Designing a nanobody against cystatin C

The starting design is a 117-residue nanobody that rests its three binding loops, the CDRs, against a helix and nearby loops of cystatin C, a cysteine protease inhibitor, here from a percomorph fish. All structures and effects on binding described here come from computation, not measurement.

Target sequence: RGGFQDADPNDERVKNALNFAVVQHNRASNDMYLSQVAQVVKVQTQVVSGIKYVITANMARSVCRKSEARELCEIPEHPYQCTFTVWSRPWLNQVQLLKETCPPTNNV

Starting nanobody: QVQLQESGGGLVQPGGSLRLSCAASGFIFSAFDMRWYRQAPGEEREFVAFIDSVGDRTNYADSVKGRFTISRDNGKNTLYLQMNSLKPEDTAVYFCVASNVFGDRSWGQGTQVTVSS

The two are predicted to dock like this:
Amino acid sequence: RGGFQDADPNDERVKNALNFAVVQHNRASNDMYLSQVAQVVKVQTQVVSGIKYVITANMARSVCRKSEARELCEIPEHPYQCTFTVWSRPWLNQVQLLKETCPPTNNV
Amino acid sequence: QVQLQESGGGLVQPGGSLRLSCAASGFIFSAFDMRWYRQAPGEEREFVAFIDSVGDRTNYADSVKGRFTISRDNGKNTLYLQMNSLKPEDTAVYFCVASNVFGDRSWGQGTQVTVSS
Repeated sequence: RGGFQDADPNDERVKNALNFAVVQHNRASNDMYLSQVAQVVKVQTQVVSGIKYVITANMARSVCRKSEARELCEIPEHPYQCTFTVWSRPWLNQVQLLKETCPPTNNV
Repeated sequence: QVQLQESGGGLVQPGGSLRLSCAASGFIFSAFDMRWYRQAPGEEREFVAFIDSVGDRTNYADSVKGRFTISRDNGKNTLYLQMNSLKPEDTAVYFCVASNVFGDRSWGQGTQVTVSS
């Protein structure tokens, strides 16, 4: 493969990819509450036809319902770590969440 | 570089209709939830409408429910607001807003809507 390179979590393109992944995460969730990014742990990118982003982030359930029109809410405690793989081809106006891996919350 | 350009504002009589458009560029439009806000003279900006990134979920301020319809065309990178049964209280500058899950917001320049006889 062309190899994955470490990337700056503050890069605007990385933030856009993570934003997309989190929107999809909340859309797919059965939870009535929004989950938010608590911390970005690691970012890797690979140049393909476009860019693949592999983003590891600590997510946390917020106190806000998905039906609210807010972006940020209070985050209680106990984040959970997810890894998102996002593929972006901006010239095609295309972005996809290829893979999402989150640990099961019921490990107890 | 998020760029948002509103259009379609104008002067209209009470009971009339307008359709606002917001052309988006510099980002993947289909990856963002979008909102309309408005600001009347001497007031703070107020939420008007929300649409999710694919157009499945919408939400409206109580003051505009049943009269306004938000929509989007992801193929044209355009957000819309159809405003029907307009009232003098709807007079404001209307802003197109793109926001991310980190709370960063990008605002358009606004388009003036004036509802008066």

Numbering is sequential along each chain, without an antibody scheme. Binder A31 and V101 make backbone hydrogen bonds to N19 on the target helix, while binder F102 lies against target K15, L18 and V37. Salt bridges surround this center: binder D52 and D56 pair with target R27, binder D104 with target K15, and binder R35 and R105 with E71 in a target loop.

What happens if the binder takes S53A and V54F together in CDR2? S53 only grazes target V23 and Q24, and V54 leans on target R27. The pair is expected to enhance affinity, and this variant becomes the working design. F54 spreads over target V23, Q24 and R27, while A53 stays marginal. Broader coverage of the helix is a plausible reason, though neither substitution is tested alone.

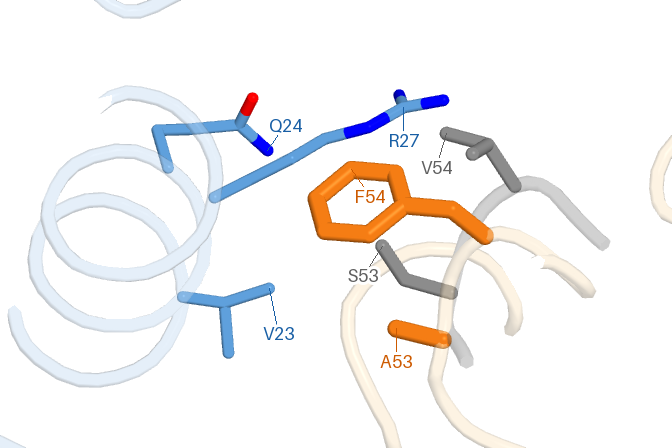
S53A and V54F, with old side chains in gray, new ones in orange, and target V23, Q24 and R27 in blue. In every panel, a dashed line is a polar contact in that particular model; the text counts only contacts that most of the models share.

How about V101F in CDR3, where valine sits against target N19 and V22? A large reduction in affinity is expected, so valine stays. The phenylalanine keeps the backbone hydrogen bond but packs against target V22, V23 and L34, suggesting that the ring is too big for valine's place beside N19.

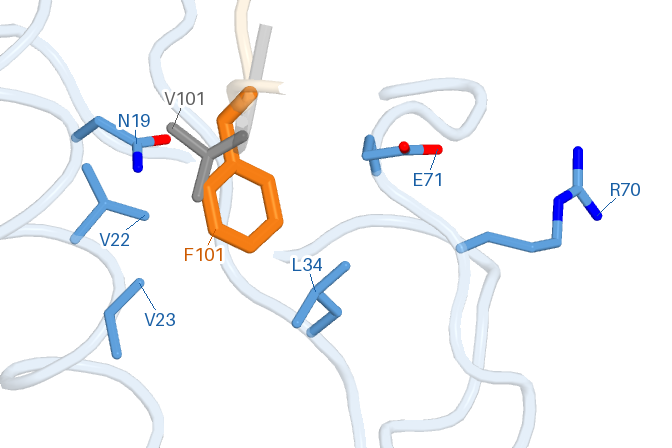
V101F near target N19, V22, V23 and L34.

What does G103N do to a CDR3 glycine that just brushes target E71 and L72? It is expected to reduce affinity and is dropped. Asparagine gains no contact, while binder R35 and S99 lose their polar bonds to target E71, and binder I28 leaves target N93. The loop may need glycine's flexibility.

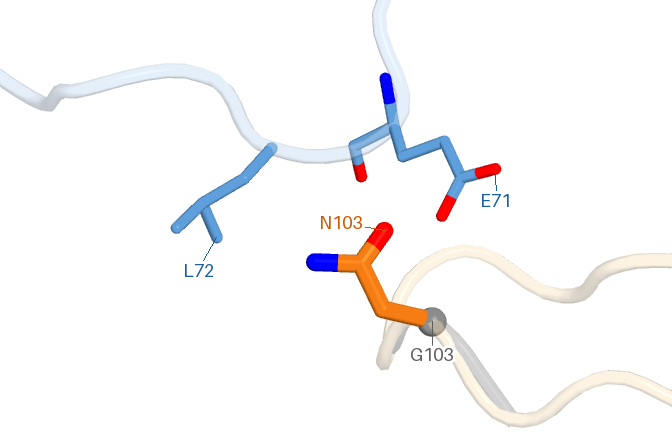
G103N beside target E71 and L72.

Binder D56 in CDR2 pairs with target R27, and binder N100 in CDR3 touches target N19, so what follows from D56E with N100V? This variant is expected to reduce affinity sharply and is set aside. Its placement on the target is uncertain, so contacts cannot tell us whether the longer acid or the branched valine is responsible.

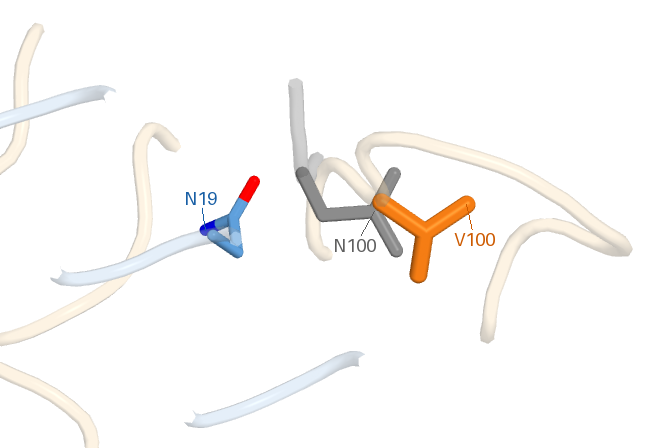
N100V next to target N19.

What comes of moving a side-chain branch, as I28L does in CDR1? The isoleucine rests on target N93 and V95. Expected affinity falls steeply, and I28 is retained. Leucine merely skims target F20, and binder R35 and S99 lose interactions with target E71, although binder V101 gains a backbone hydrogen bond to target V37. Shape seems to matter here as well as hydrophobicity.

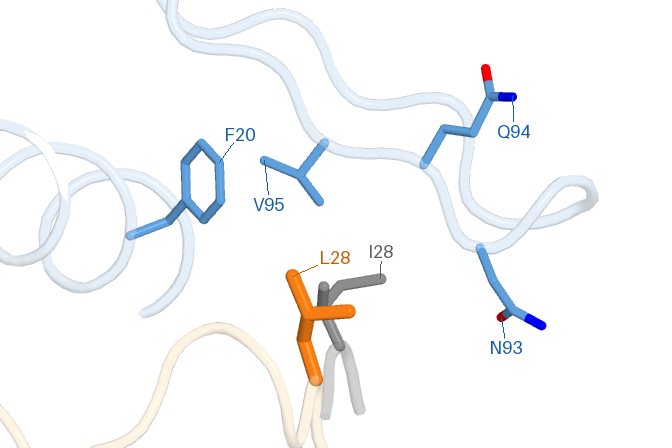
I28L among target F20, N93, Q94 and V95.

And F50I, at a CDR2 ring that meets target A69? It is expected to reduce affinity greatly and is not kept. Isoleucine still reaches A69, and binder Y37 gains a hydrogen bond to target E71, but binder R35 and S99 lose theirs to that loop. The ring may help seat the loop for its neighbors.

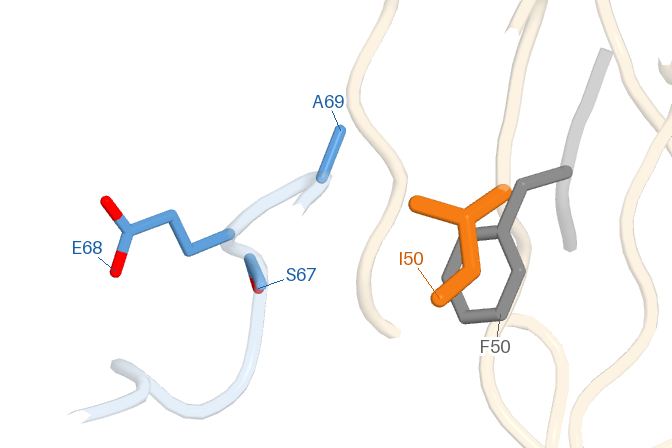
F50I by target S67, E68 and A69.

Where does D104S lead, given that this CDR3 aspartate forms a salt bridge with target K15? Much lower affinity is expected, and the aspartate remains. No reliable bound arrangement emerges, but neutral serine cannot replace a charge pair, which is the likely cost.

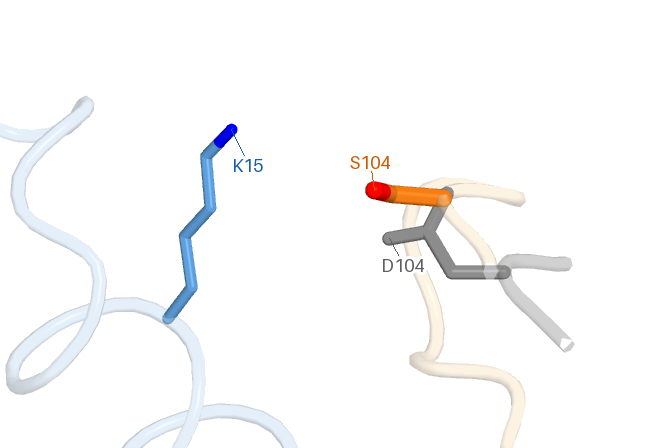
D104S opposite target K15.

How do F54I in CDR2 and R105K in CDR3 fare together? F54 covers target V23, Q24 and R27, and R105 pairs with target E71. They are expected to reduce affinity, leaving the working design unchanged. Lysine preserves the salt bridge, whereas isoleucine reaches only R27. Lost helix coverage is a reasonable explanation, though the lysine may also contribute.

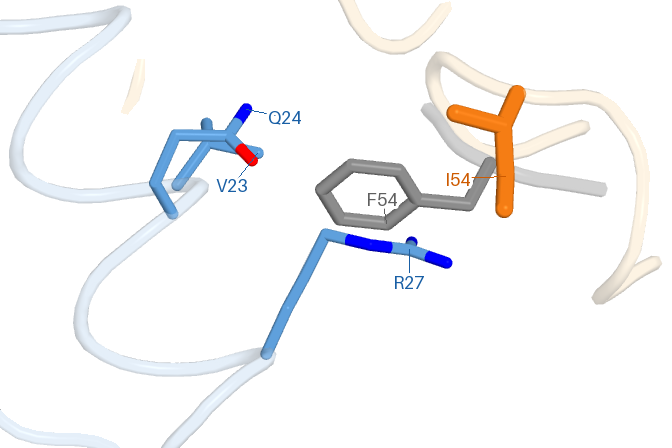
F54I against target V23, Q24 and R27.

What if two charged residues become tyrosines, through R35Y and D104Y? R35 in CDR1 bonds to the backbone of target A69 and pairs with target E71, while D104 pairs with target K15. Expected affinity drops a long way, and both substitutions are discarded. The complex cannot be modelled with confidence, perhaps because both salt bridges are removed at once.

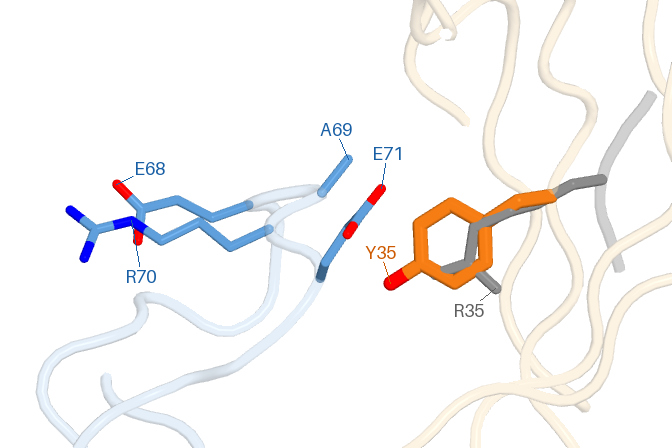
R35Y alongside target residues E68 to E71.

Binder N59 in CDR2 began with a hydrogen bond to the backbone of target S67, but now only brushes S67 and A69. What does N59G do? It is expected to reduce affinity, so it is left behind. Glycine grazes A69, and binder V101 gains a backbone hydrogen bond to target V37, but binder I28 leaves target N93, and binder R35 and S99 lose polar bonds to target E71. A looser CDR2 might explain these distant effects.

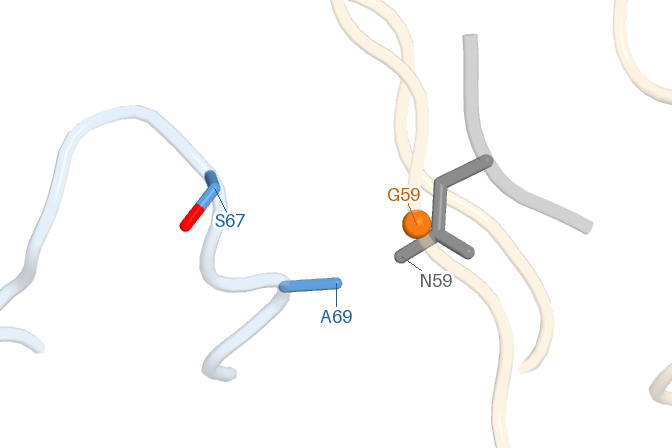
N59G near target S67 and A69.

What should we make of R35N with F102W? R35 holds target A69 and E71, and F102 in CDR3 now nestles among target K15, L18, N19 and V37. A large loss of affinity is expected, and neither is adopted. Tryptophan keeps those partners except N19, while N35 scarcely reaches the target loop and binder S99 lets go of it. Binder F32, Y37 and F47 find new contacts, apparently too little compensation for the shorter side chain, the bulkier ring, or both.

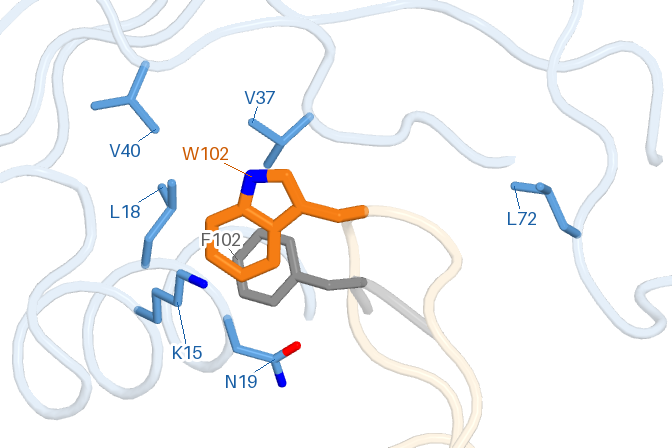
F102W among target K15, L18, N19 and V37.

How does CDR2 respond to R57Y and N59H? R57 lies against target K66, and N59 lightly touches target S67 and A69. The combination is expected to enhance affinity and joins the working design. Y57 covers K66 and S67, and H59 settles on A69. Binder R35 moves its hydrogen bond to the backbone of target R70 and loses its salt bridge, while binder F54 releases target Q24. The rings' added packing along the loop probably outweighs these losses.

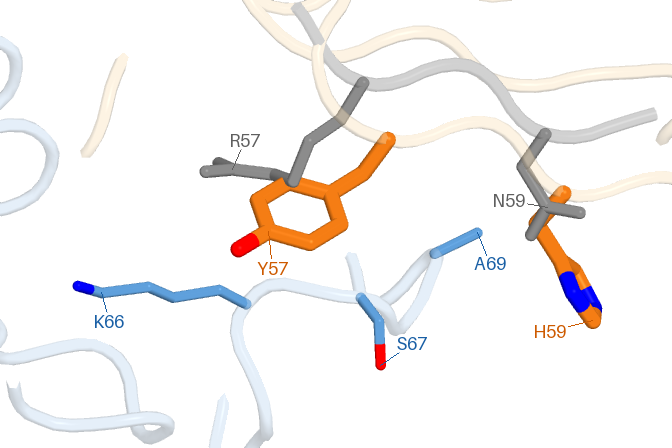
R57Y and N59H with target K66, S67 and A69.

What if Y57R restores the arginine while V101N changes CDR3? Y57 contacts target K66 and S67, and V101 contacts target N19 and V22. The variant is expected to reduce affinity severely and goes no further. It has no dependable pose. A polar amide may suit V22 poorly, but that effect cannot be separated from the loss of tyrosine.

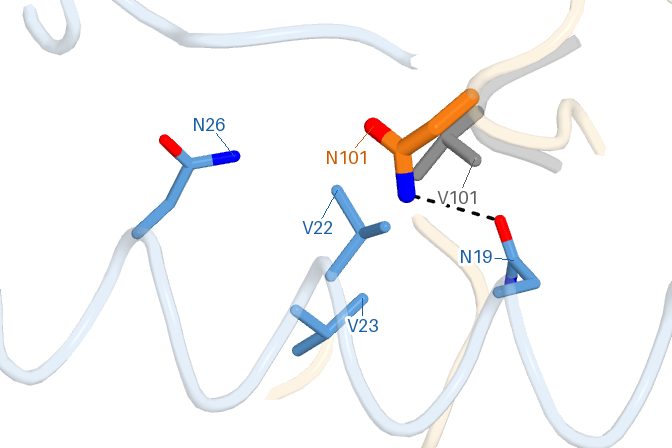
V101N beside target N19, V22, V23 and N26.

Binder A31 in CDR1 bonds to target N19 and fits against target F20, while binder F54 covers target V23 and R27. What results from A31T with F54I? Expected affinity is far lower, so both old residues stay. With the binding geometry unresolved, crowding by threonine and reduced helix coverage are only possibilities.

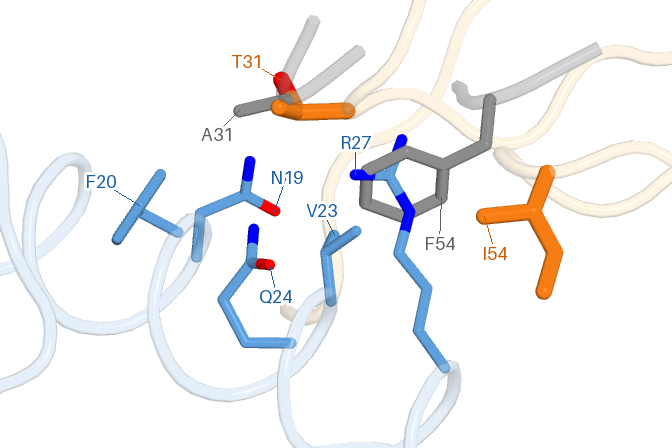
A31T and F54I along target N19, F20, V23, Q24 and R27.

What about F32P in CDR1 with N100L in CDR3? F32 grazes target N19, and N100 presses against it. The pair is expected to reduce affinity greatly and is rejected. The binder shifts, with P32 still marginal and L100 finding no lasting partner. Binder I28, A31 and A53 gain helix contacts, but binder V101 loses its bond to target N19 and its contact with V22, and binder F102 leaves target L18. Either substitution could be reshaping the loops.

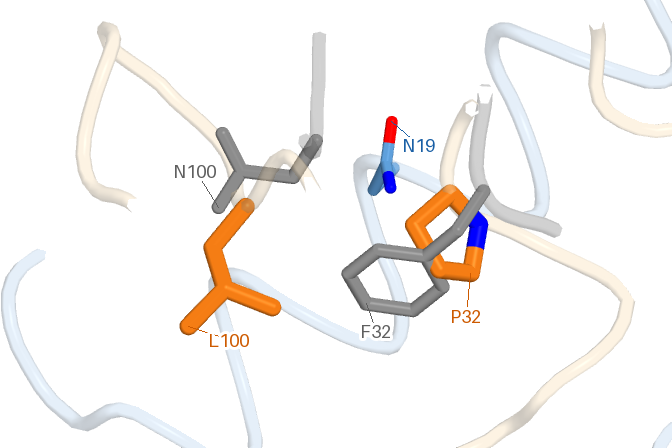
F32P and N100L around target N19.

What difference does a hydroxyl make in F50Y, where the ring rests on target A69? Affinity is expected to fall sharply, so phenylalanine stays. Tyrosine still meets A69, and the only contact lost is between binder F102 and target N19. The contacts do not explain so large an effect.

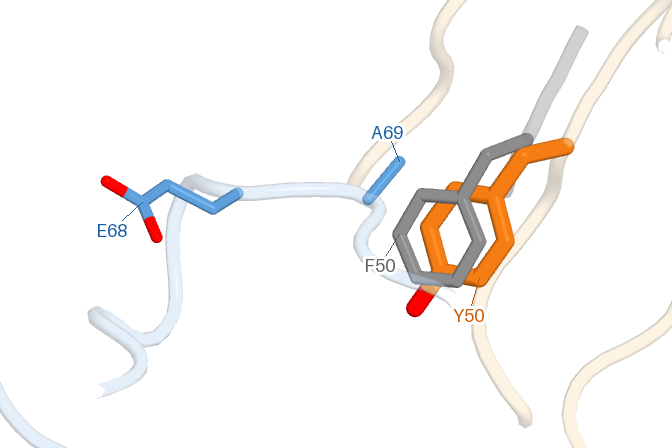
F50Y by target E68 and A69.

How does N100D behave, exchanging the amide against target N19 for an acid of similar size? It is expected to reduce affinity substantially and is not carried forward. No trustworthy pose is found. Taken with the valine and leucine variants, this suggests a need for a neutral polar side chain.

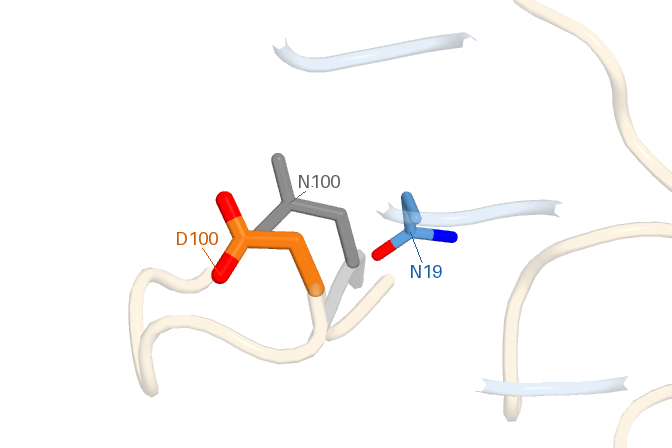
N100D next to target N19.

Binder I28 now touches target V95, and binder H59 touches target A69, so what do I28Q and H59Y bring? A steep reduction in affinity is expected, and the working design stands. The binder's position is too uncertain to interpret, although glutamine may be too polar for V95, or tyrosine too large beside the loop.

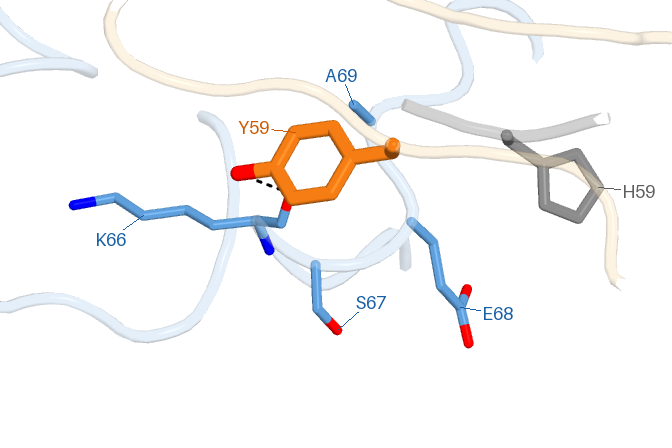
H59Y alongside target residues K66 to A69.

What does D33N do at a CDR1 position with no consistent target contact? It is expected to enhance affinity and is kept. N33 packs against target E71 and hydrogen-bonds to it. Binder R35 returns from target R70 to A69 and regains its salt bridge with E71, while binder R105 loses its own and binder I28 adds target F20. The likely reason is that an acid that repels E71 has become a hydrogen-bond donor.

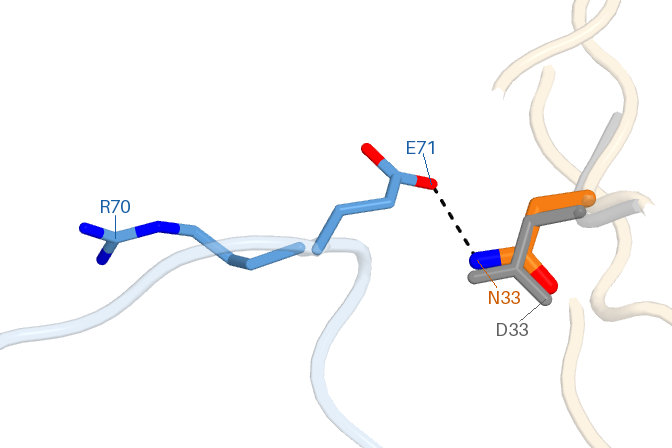
D33N near target R70 and E71.

The best design overall carries D33N, S53A, V54F, R57Y and N59H. Together they are expected to enhance affinity greatly over the start, and the interface is modelled with confidence.

Final nanobody: QVQLQESGGGLVQPGGSLRLSCAASGFIFSAFNMRWYRQAPGEEREFVAFIDAFGDYTHYADSVKGRFTISRDNGKNTLYLQMNSLKPEDTAVYFCVASNVFGDRSWGQGTQVTVSS

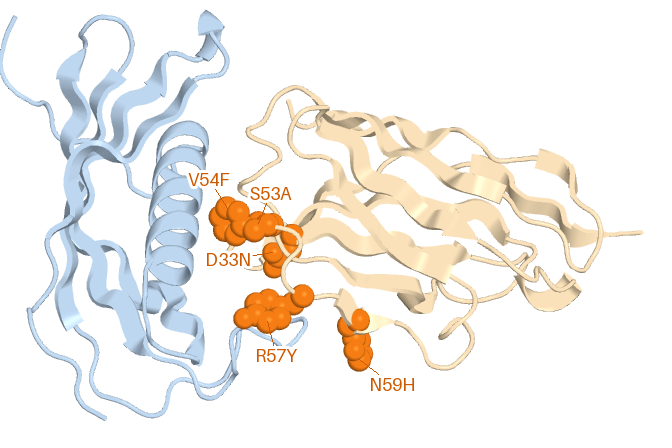
The final complex, with the target in pale blue, the binder in pale orange, and side chains that differ from the start as orange spheres.

What, then, does this target want from a binder? Along its helix, the predictions favor closely fitted side chains: compact binder A31 and V101, whose backbones bond to target N19, the neutral amide of binder N100, and phenyl rings at binder positions 54 and 102. They favor isoleucine at binder position 28 against target F20, N93 and V95, and aspartates at binder positions 56 and 104 facing target R27 and K15.

Along the target loop from K66 to E71, they favor binder F50, Y57 and H59 for packing, with binder N33 and R35 offering a hydrogen-bond donor and a positive charge to E71. Some of these preferences rest on paired substitutions and are less certain individually.

The predictions argue against giving the binder an acid at position 33 or 100, removing the charge at 104, or replacing glycine 103 with asparagine. They also disfavor extra bulk at 101, and even changes as modest as I28L and F50Y.